The target is a 4-vinyl reductase 4VR domain-containing protein from Thermococcus paralvinellae, and the binder is a minibinder of 71 residues.

Target sequence: MLEYSPSLRTLILRGAGYNLARRLIETGEIKDIDDLPKVFLNQKIGLLDIIDESFNRMKVNIYECMSCYKAPLIGRTLCDFEAGLIQGVMEKLIGKNITRELYCWGLGNSFCGFEVIFE
Starting binder: QSPYEQMYRKAKEFVVKVENTDDPEEIKSYIEAFDEVAAEYSPYMPSFTLIEKGRYKRMKRIMDKKLEKAQ

Folding the sequences together gives this model.
């Protein structure tokens, strides 16, 4: 792995999230984007809300996120699993994308916010 | 060129037009124009791939949400 690459922990967590996404699509538990809030709640990940959507971009918030809810301010994002999960679902339903966490309890916010950019 | 790609080329301009207006009457007319194009391809929709269906649904979702906000 290249030294400037995301940390190994980040890659493992994003990969685990992506693998869950693939499985949820394959079993039919997720058939379109509108299934996401219920599925995230049922999986006890958090309260998902799609707050903005345009042709090339989406913004997704998770409230009370399992990975970071009430985490102390540590100067970094914590929700690599959720980022991988969102990226995987959007990839299977819409197309290639980069999903990044922009807001997090670890950065001092009171929610987790993700940006999805489609190719 | 697949039926989805033919539909997409014709229909995507209306999604862009919806994104560029806040007038609910204009949004409604662009949605109607989009739906008219899509109806032309309805016999092919059962054969759309999962991604093609997802992209179609997403275009509808963007426009419907924009209309909801404008009203």

Every structure here is computed, and every change in binding is a prediction, not a measurement.

The first round tries E19L, on helix 1 of the binder. The substitution is predicted to weaken binding, so the starting design stays the incumbent. In that design E19 lies against S54 and F55 of the target, and its side chain hydrogen-bonds to the backbone of F55. With L19 the model settles on no trustworthy pose, so there are no new contacts to compare. A likely reason is polarity: leucine is similar in size to glutamate but cannot form a hydrogen bond through its side chain.

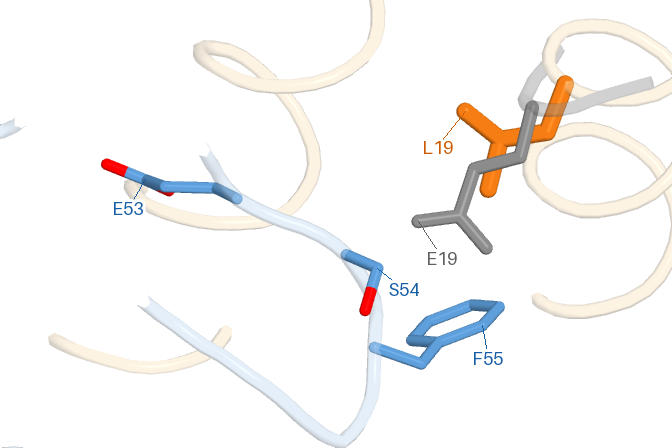
E19L on the binder, with the old side chain in gray, the new one in orange and the target's E53, S54 and F55 in blue. These views use one predicted model apiece and draw its polar contacts as dashes; the text counts only contacts that most of the models share.

The next substitution, V16L, is also on helix 1. It is expected to make a stronger binder, and L16 is carried forward in the new incumbent. The valine has no lasting contact with the target, whereas the leucine rests against F55, the same loop residue that Y8 and E19 already touch. The gain probably comes from size, since the longer apolar side chain can reach an aromatic ring that the shorter one does not.

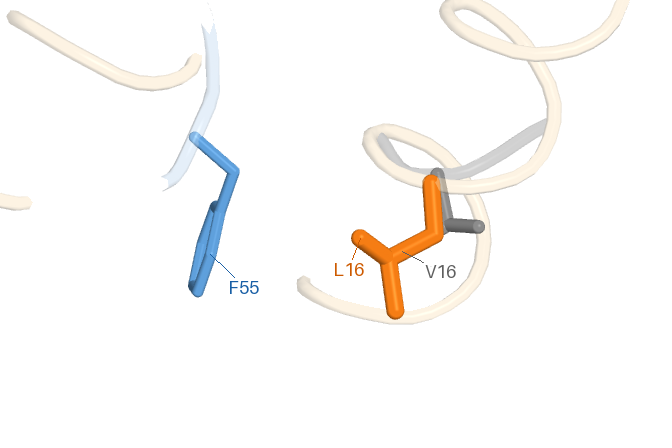
V16L on the binder, with F55 of the target.

The third round moves to helix 3 with I62N. The modelled interaction gets much weaker, and the incumbent stands. I62 sits against E53 and S54, on a strand of the target. The asparagine variant gives no reliable pose, so what N62 would touch is unknown. The loss fits a simple reading: I62 offers an apolar surface, and asparagine replaces it with a smaller, polar amide.

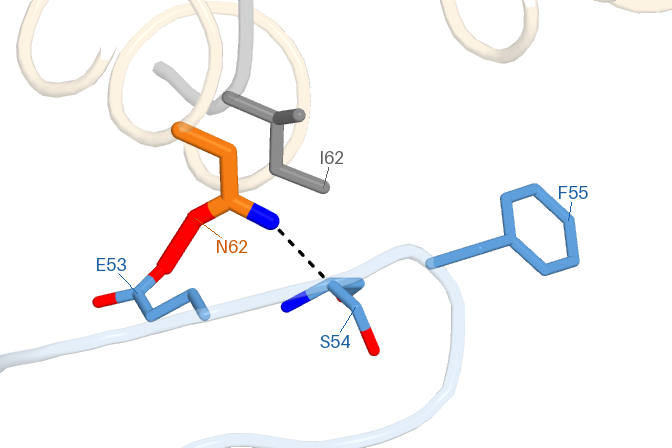
I62N on the binder, with E53, S54 and F55 of the target.

I51V, near the start of helix 3, comes next. It is predicted to leave binding about where it was, and the incumbent is kept. I51 only grazes the target's E91, K92, L93 and I94, and V51 grazes just K92 and L93. The neighboring L50 also loses its contact with L93 in the model. Valine is isoleucine with one carbon fewer, so a small change at a lightly used position is a reasonable account of the flat result.

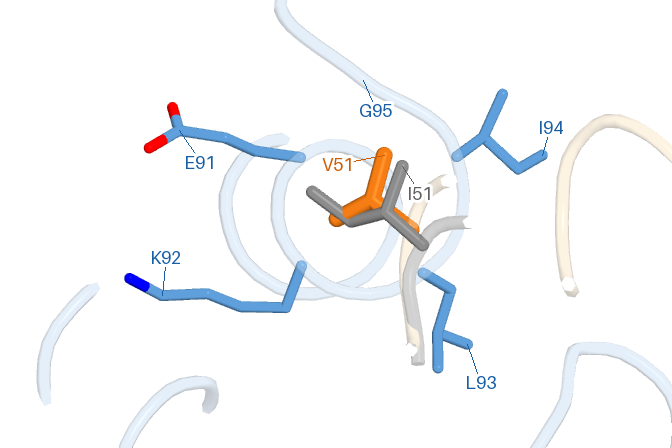
I51V on the binder, with E91, K92, L93, I94 and G95 of the target.

The fifth round substitutes R58M, in the middle of helix 3. This is expected to hurt, and R58 is retained. The arginine does several jobs at once: it forms a salt bridge with the target's E53, hydrogen-bonds to the backbone of S54 and F55, and lies against E53, I94 and F118. The binder's new M58 still touches E53 and I94, and adds the target's own M58, but it has no charge to pair with E53. Elsewhere K65 picks up a salt bridge with E53 and a hydrogen bond to the backbone of I50, and K57 touches D32, while E19 loses its packing against S54 and F55. The new contacts evidently do not make up for the lost ones, probably because methionine cannot supply the arginine's charge or hydrogen bonds.

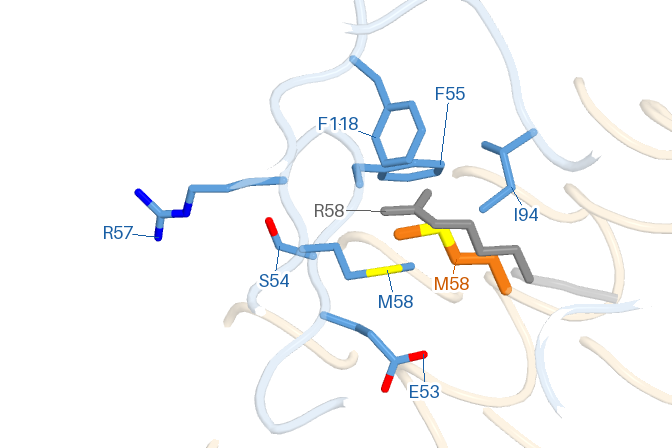
R58M on the binder, with E53, S54, F55, R57, M58, I94 and F118 of the target.

I62Y returns to the position beside E53 and S54. It is predicted to weaken binding, though by less than I62N did, and the incumbent remains. The isoleucine's contacts with those two strand residues are the ones at stake, and the tyrosine model offers no dependable pose to set against them. Tyrosine is much larger than isoleucine and carries a hydroxyl, so it may simply fit poorly where the smaller side chain sits.

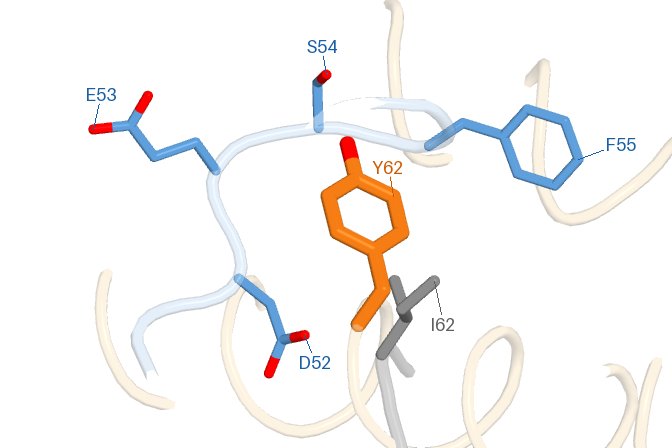
I62Y on the binder, with D52, E53, S54 and F55 of the target.

The seventh round joins two helix 3 substitutions, I51L+R61V. Together they are expected to make a weaker binder, and neither is kept. L51 gains firmer packing on L93, but L50 gives up its own contact with that residue. R61 forms salt bridges with the target's D34 and E53 and lies against E53, and V61 has no lasting contact at all. Losing a positive charge that faces two acids is a plausible cause, but the pair was modelled together, so the damage cannot be assigned to either substitution.

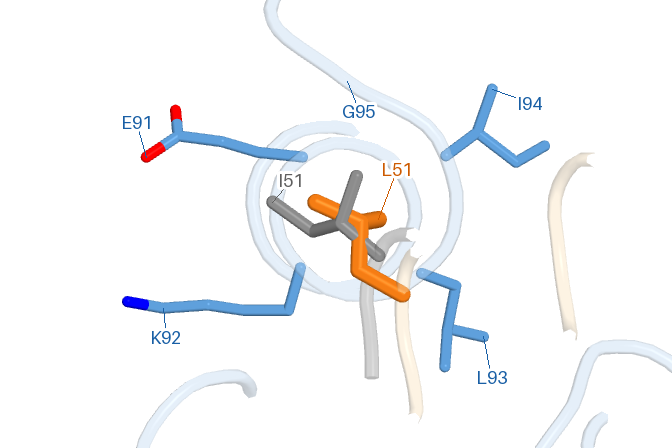
I51L on the binder, from the I51L+R61V pair, with E91, K92, L93, I94 and G95 of the target.

Y8L+K12I changes two helix 1 residues that both rest against the target's F55. The modelled interaction gets far weaker, and the incumbent keeps Y8 and K12. No believable pose emerges for the variant, so neither new side chain can be placed. The pair removes an aromatic ring and a positive charge from the surroundings of F55, and either loss might matter. The model does not say which one does.

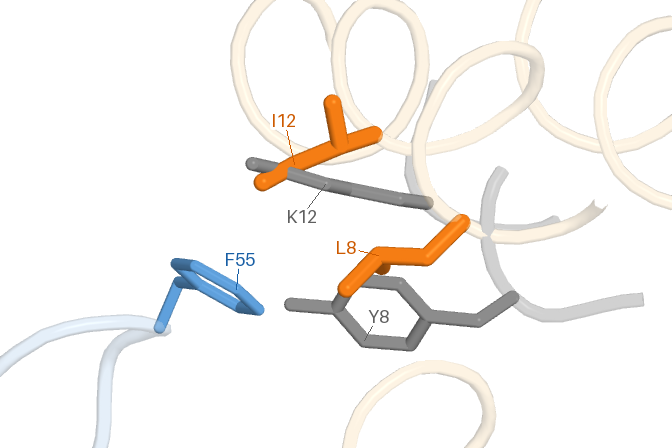
Y8L and K12I on the binder, with F55 of the target.

The ninth round pairs V18A, on helix 1, with G54V, on helix 3. The combination is predicted to strengthen binding, and both substitutions join L16 in the new incumbent. Position 18 has no lasting contact with the target before or after. Position 54 changes more: the glycine only skims L93 and I94, while V54 packs on D32 and L93. Nearby, I51 now rests on L93, and R58 and I62 both reach F55, although L50 loses L93 and R58 loses F118. Valine gives position 54 an apolar side chain where glycine has none, which probably helps, but V18A has not been tested apart from it.

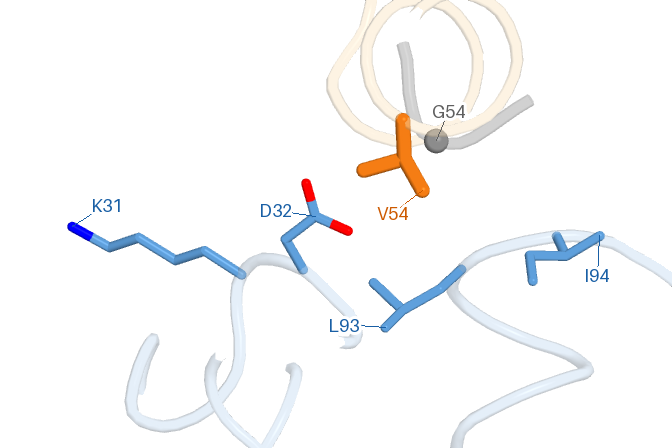
G54V on the binder, from the V18A+G54V pair, with K31, D32, L93 and I94 of the target.

I51M comes next, at the position where valine made little difference. It is expected to help, and M51 is carried forward. In the incumbent I51 packs on L93, and M51 instead packs on K92 and I94. Methionine is longer and more flexible than isoleucine while still apolar, so it may reach more of this stretch of the target, which runs from the end of a helix into a loop.

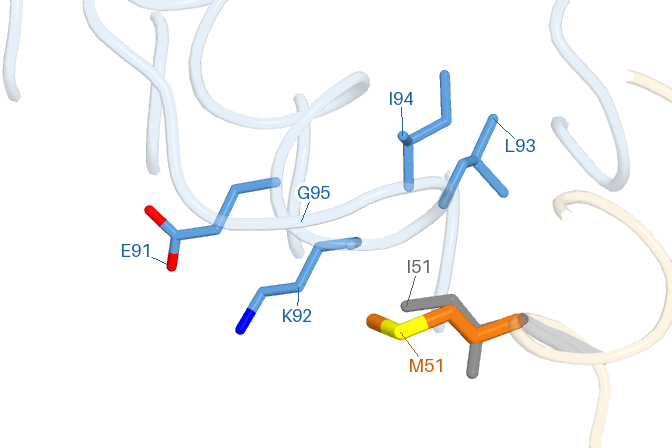
I51M on the binder, with E91, K92, L93, I94 and G95 of the target.

The following round combines M51F+R58K, both on helix 3. The pair is predicted to weaken binding greatly, so M51 and R58 stay. The incumbent's M51 lies on K92 and I94, and its R58 holds the salt bridge with E53, the hydrogen bonds to the backbone of S54 and F55, and packing on F55 and I94. The variant yields no pose worth trusting. Lysine keeps the positive charge but has fewer hydrogen-bonding groups than arginine, and phenylalanine is bulkier than methionine. Either could contribute, and the pair does not separate them.

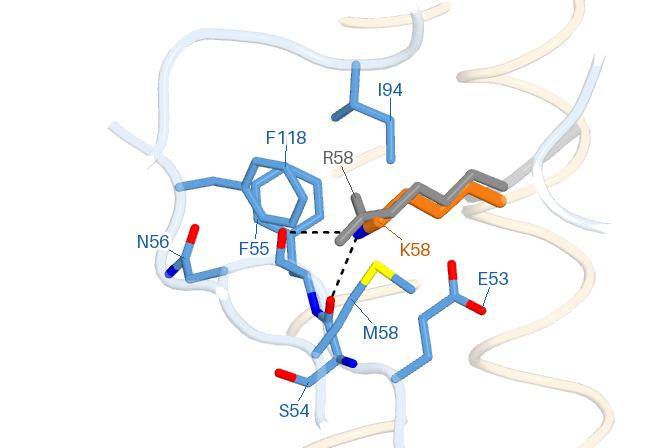
R58K on the binder, from the M51F+R58K pair, with E53, S54, F55, N56, M58, I94 and F118 of the target.

I62T is the third substitution tried at position 62. It is expected to hurt badly, and the isoleucine is kept. In this incumbent I62 packs on F55 as well as on E53 and S54. The threonine version has no pose firm enough to read contacts from. Threonine is smaller than isoleucine and has a hydroxyl, so, as with asparagine, the loss of apolar surface is the likeliest explanation.

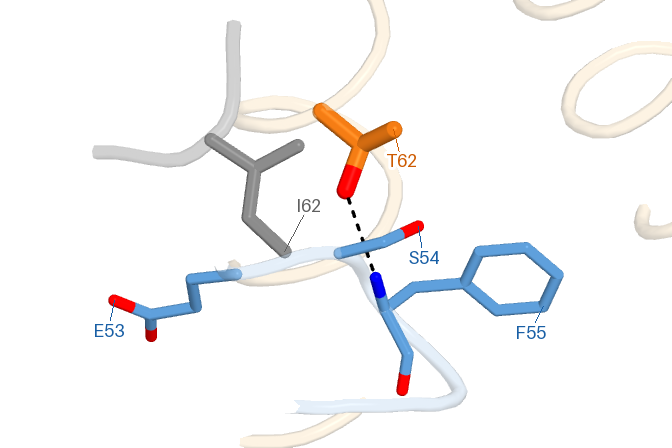
I62T on the binder, with E53, S54 and F55 of the target.

T49N+M63V pairs a loop residue just before helix 3 with one inside that helix. The modelled interaction gets stronger, and both substitutions enter the incumbent. The contacts do not explain why. Neither position has lasting contact with the target in either version, and the one listed change nearby is a loss, with I62 no longer packing on F55. The improvement may come from within the binder itself, but nothing in the model shows that, and the two substitutions cannot be told apart.

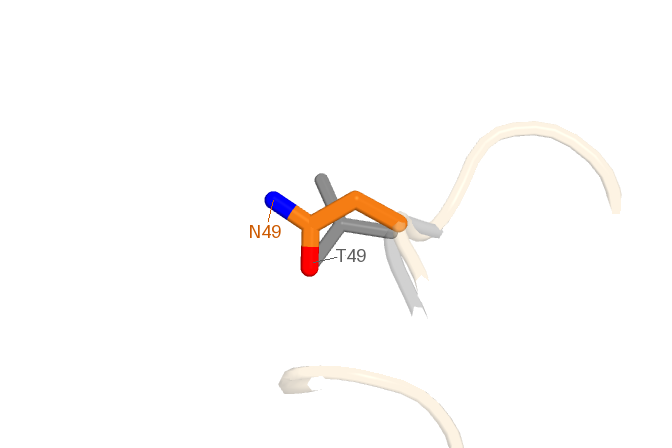
T49N on the binder, from the T49N+M63V pair, with no target residue close enough to be drawn.

R58M is now tried again on the improved background. It is predicted to be far weaker than the incumbent, a larger drop than the same substitution gave earlier, and R58 stays. Here the arginine packs on E53, F55 and I94, keeps its salt bridge with E53, and hydrogen-bonds to the backbone of S54 and F55. This time the methionine variant has no convincing pose. The earlier inference still holds: an uncharged side chain cannot replace this mix of charge and hydrogen bonding.

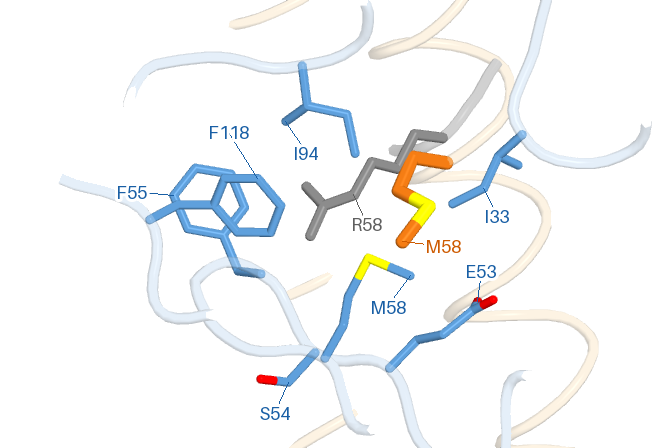
R58M on the improved binder, with I33, E53, S54, F55, M58, I94 and F118 of the target.

M51D puts an acid at the position that methionine improved. It is expected to make a much weaker binder, and M51 is retained. The methionine packs on I94, whereas D51 only brushes K92 and L93. Two other contacts go as well, L50 with L93 and R61 with I33. Aspartate is short and charged, so it is a poor substitute for a long apolar side chain resting on an isoleucine.

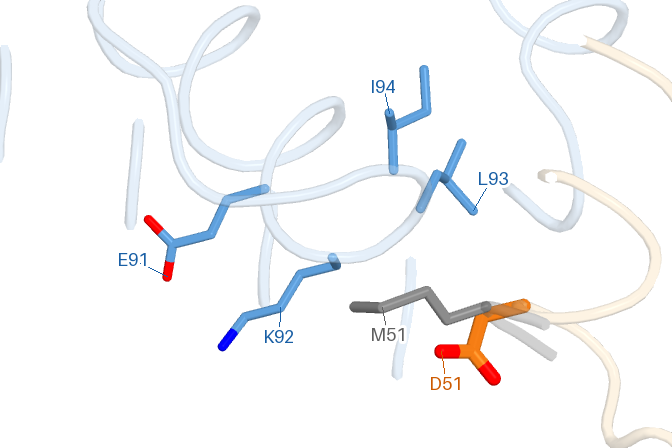
M51D on the binder, with E91, K92, L93 and I94 of the target.

The next pair is E19M+R55W, one on helix 1 and one on helix 3. Binding is predicted to weaken sharply, and neither substitution is kept. In the incumbent E19 packs on S54 and F55 and hydrogen-bonds to the backbone of F55, while R55 packs on I94 and hydrogen-bonds to its backbone. The variant is modelled in a different pose, with M19 grazing P37, K38, L41 and L47 of the target and W55 hydrogen-bonding to E64. Both substitutions remove a charged side chain that holds the target's backbone, which may be why the original pose is lost, though their shares cannot be separated.

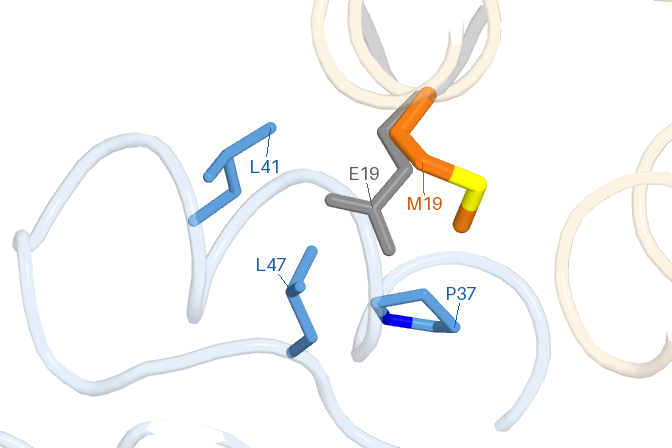
E19M on the binder, from the E19M+R55W pair, with the old binder laid onto the new pose and P37, L41 and L47 of the target.

R58L brings a second apolar side chain to position 58. It is expected to hurt badly, and the arginine is kept again. The contacts at risk are those seen against R58M: the salt bridge with E53, the hydrogen bonds to the backbone of S54 and F55, and the packing on E53, F55 and I94. No reliable pose replaces them. Leucine, like methionine, has neither the charge nor the hydrogen-bonding groups, which fits the similar result.

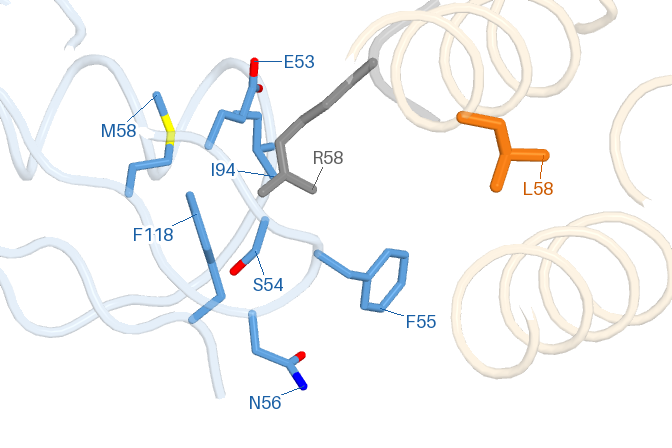
R58L on the binder, laid onto the earlier design's pose, with E53, S54, F55, N56, M58, I94 and F118 of the target.

R58L+R61L removes two arginines from helix 3 at once. The modelled interaction becomes far weaker, and the incumbent is unchanged. R61 contributes a salt bridge with E53 and packing on I33, in addition to all that R58 does. The variant sits in a different pose, in which neither leucine has lasting contact with the target. Taking two positive charges away from an acidic residue is a likely cause. R58L alone is already predicted to be very harmful, so this pair says little about R61 by itself.

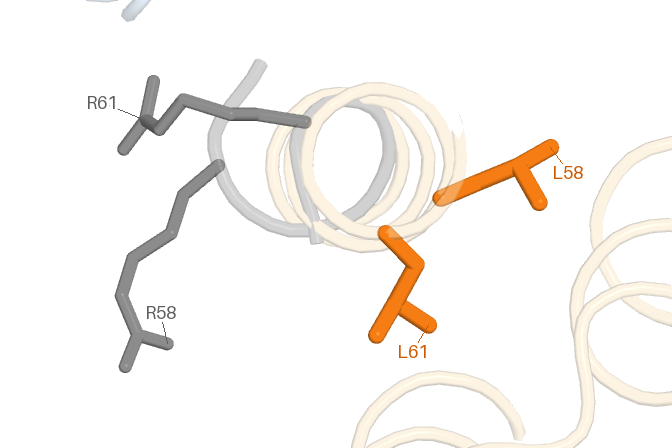
R58L and R61L on the binder, with the old binder laid onto the new pose and no target residue close enough to be drawn.

The best design therefore carries V16L, V18A, T49N, I51M, G54V and M63V, and is predicted to bind far more strongly than the starting one.

Best design: QSPYEQMYRKAKEFVLKAENTDDPEEIKSYIEAFDEVAAEYSPYMPSFNLMEKVRYKRMKRIVDKKLEKAQ

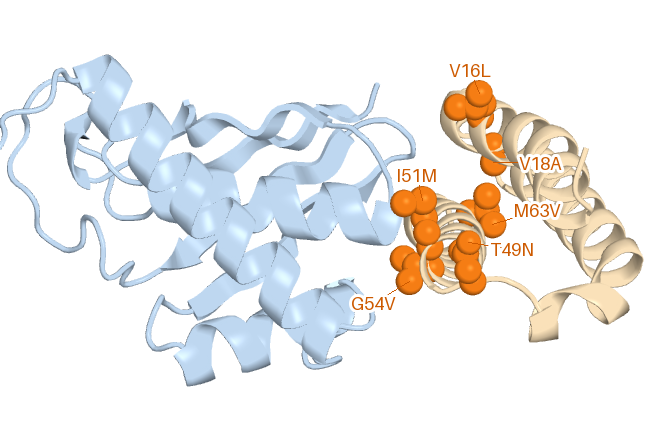
The whole complex, with the target in pale blue, the binder in pale orange and the side chains that differ from the start as orange spheres.

Taken together, the predictions favor a binder that surrounds F55 of the target and anchors itself on the residues to either side. Helix 1 covers F55 with Y8, K12, V15, L16 and E19. A leucine at 16 is favored over valine, and a glutamate at 19 over leucine, in keeping with its hydrogen bond to the F55 backbone. Y8 and K12 are best left alone, though they were only tested together.

On helix 3, position 58 gives the clearest lesson. It wants arginine, which joins a salt bridge with E53 to hydrogen bonds with the backbone of S54 and F55. Methionine and leucine are both predicted to be worse there, and lysine fares badly in company with another substitution. Position 62 wants isoleucine against E53 and S54, since asparagine, threonine and tyrosine are all predicted to weaken binding. Position 51 wants a long, flexible apolar side chain near I94: methionine is favored, valine is neutral in the original setting, and aspartate is to be avoided. Valine at 54 looks useful against D32 and L93, with the reservation that it arrived alongside V18A.

Some advice is less certain. Keeping R55 and R61 is sensible given their contacts with I94, I33 and E53, but each was changed only together with another residue. K57 and K69, which form salt bridges with D32 and D52, were never varied. The benefit of T49N+M63V has no explanation in the contacts. The broad pattern is to match the target's acids with positive charge, cover F55 and the L93 and I94 stretch with well-fitted apolar side chains, and avoid trading an arginine that holds the backbone for a purely greasy residue.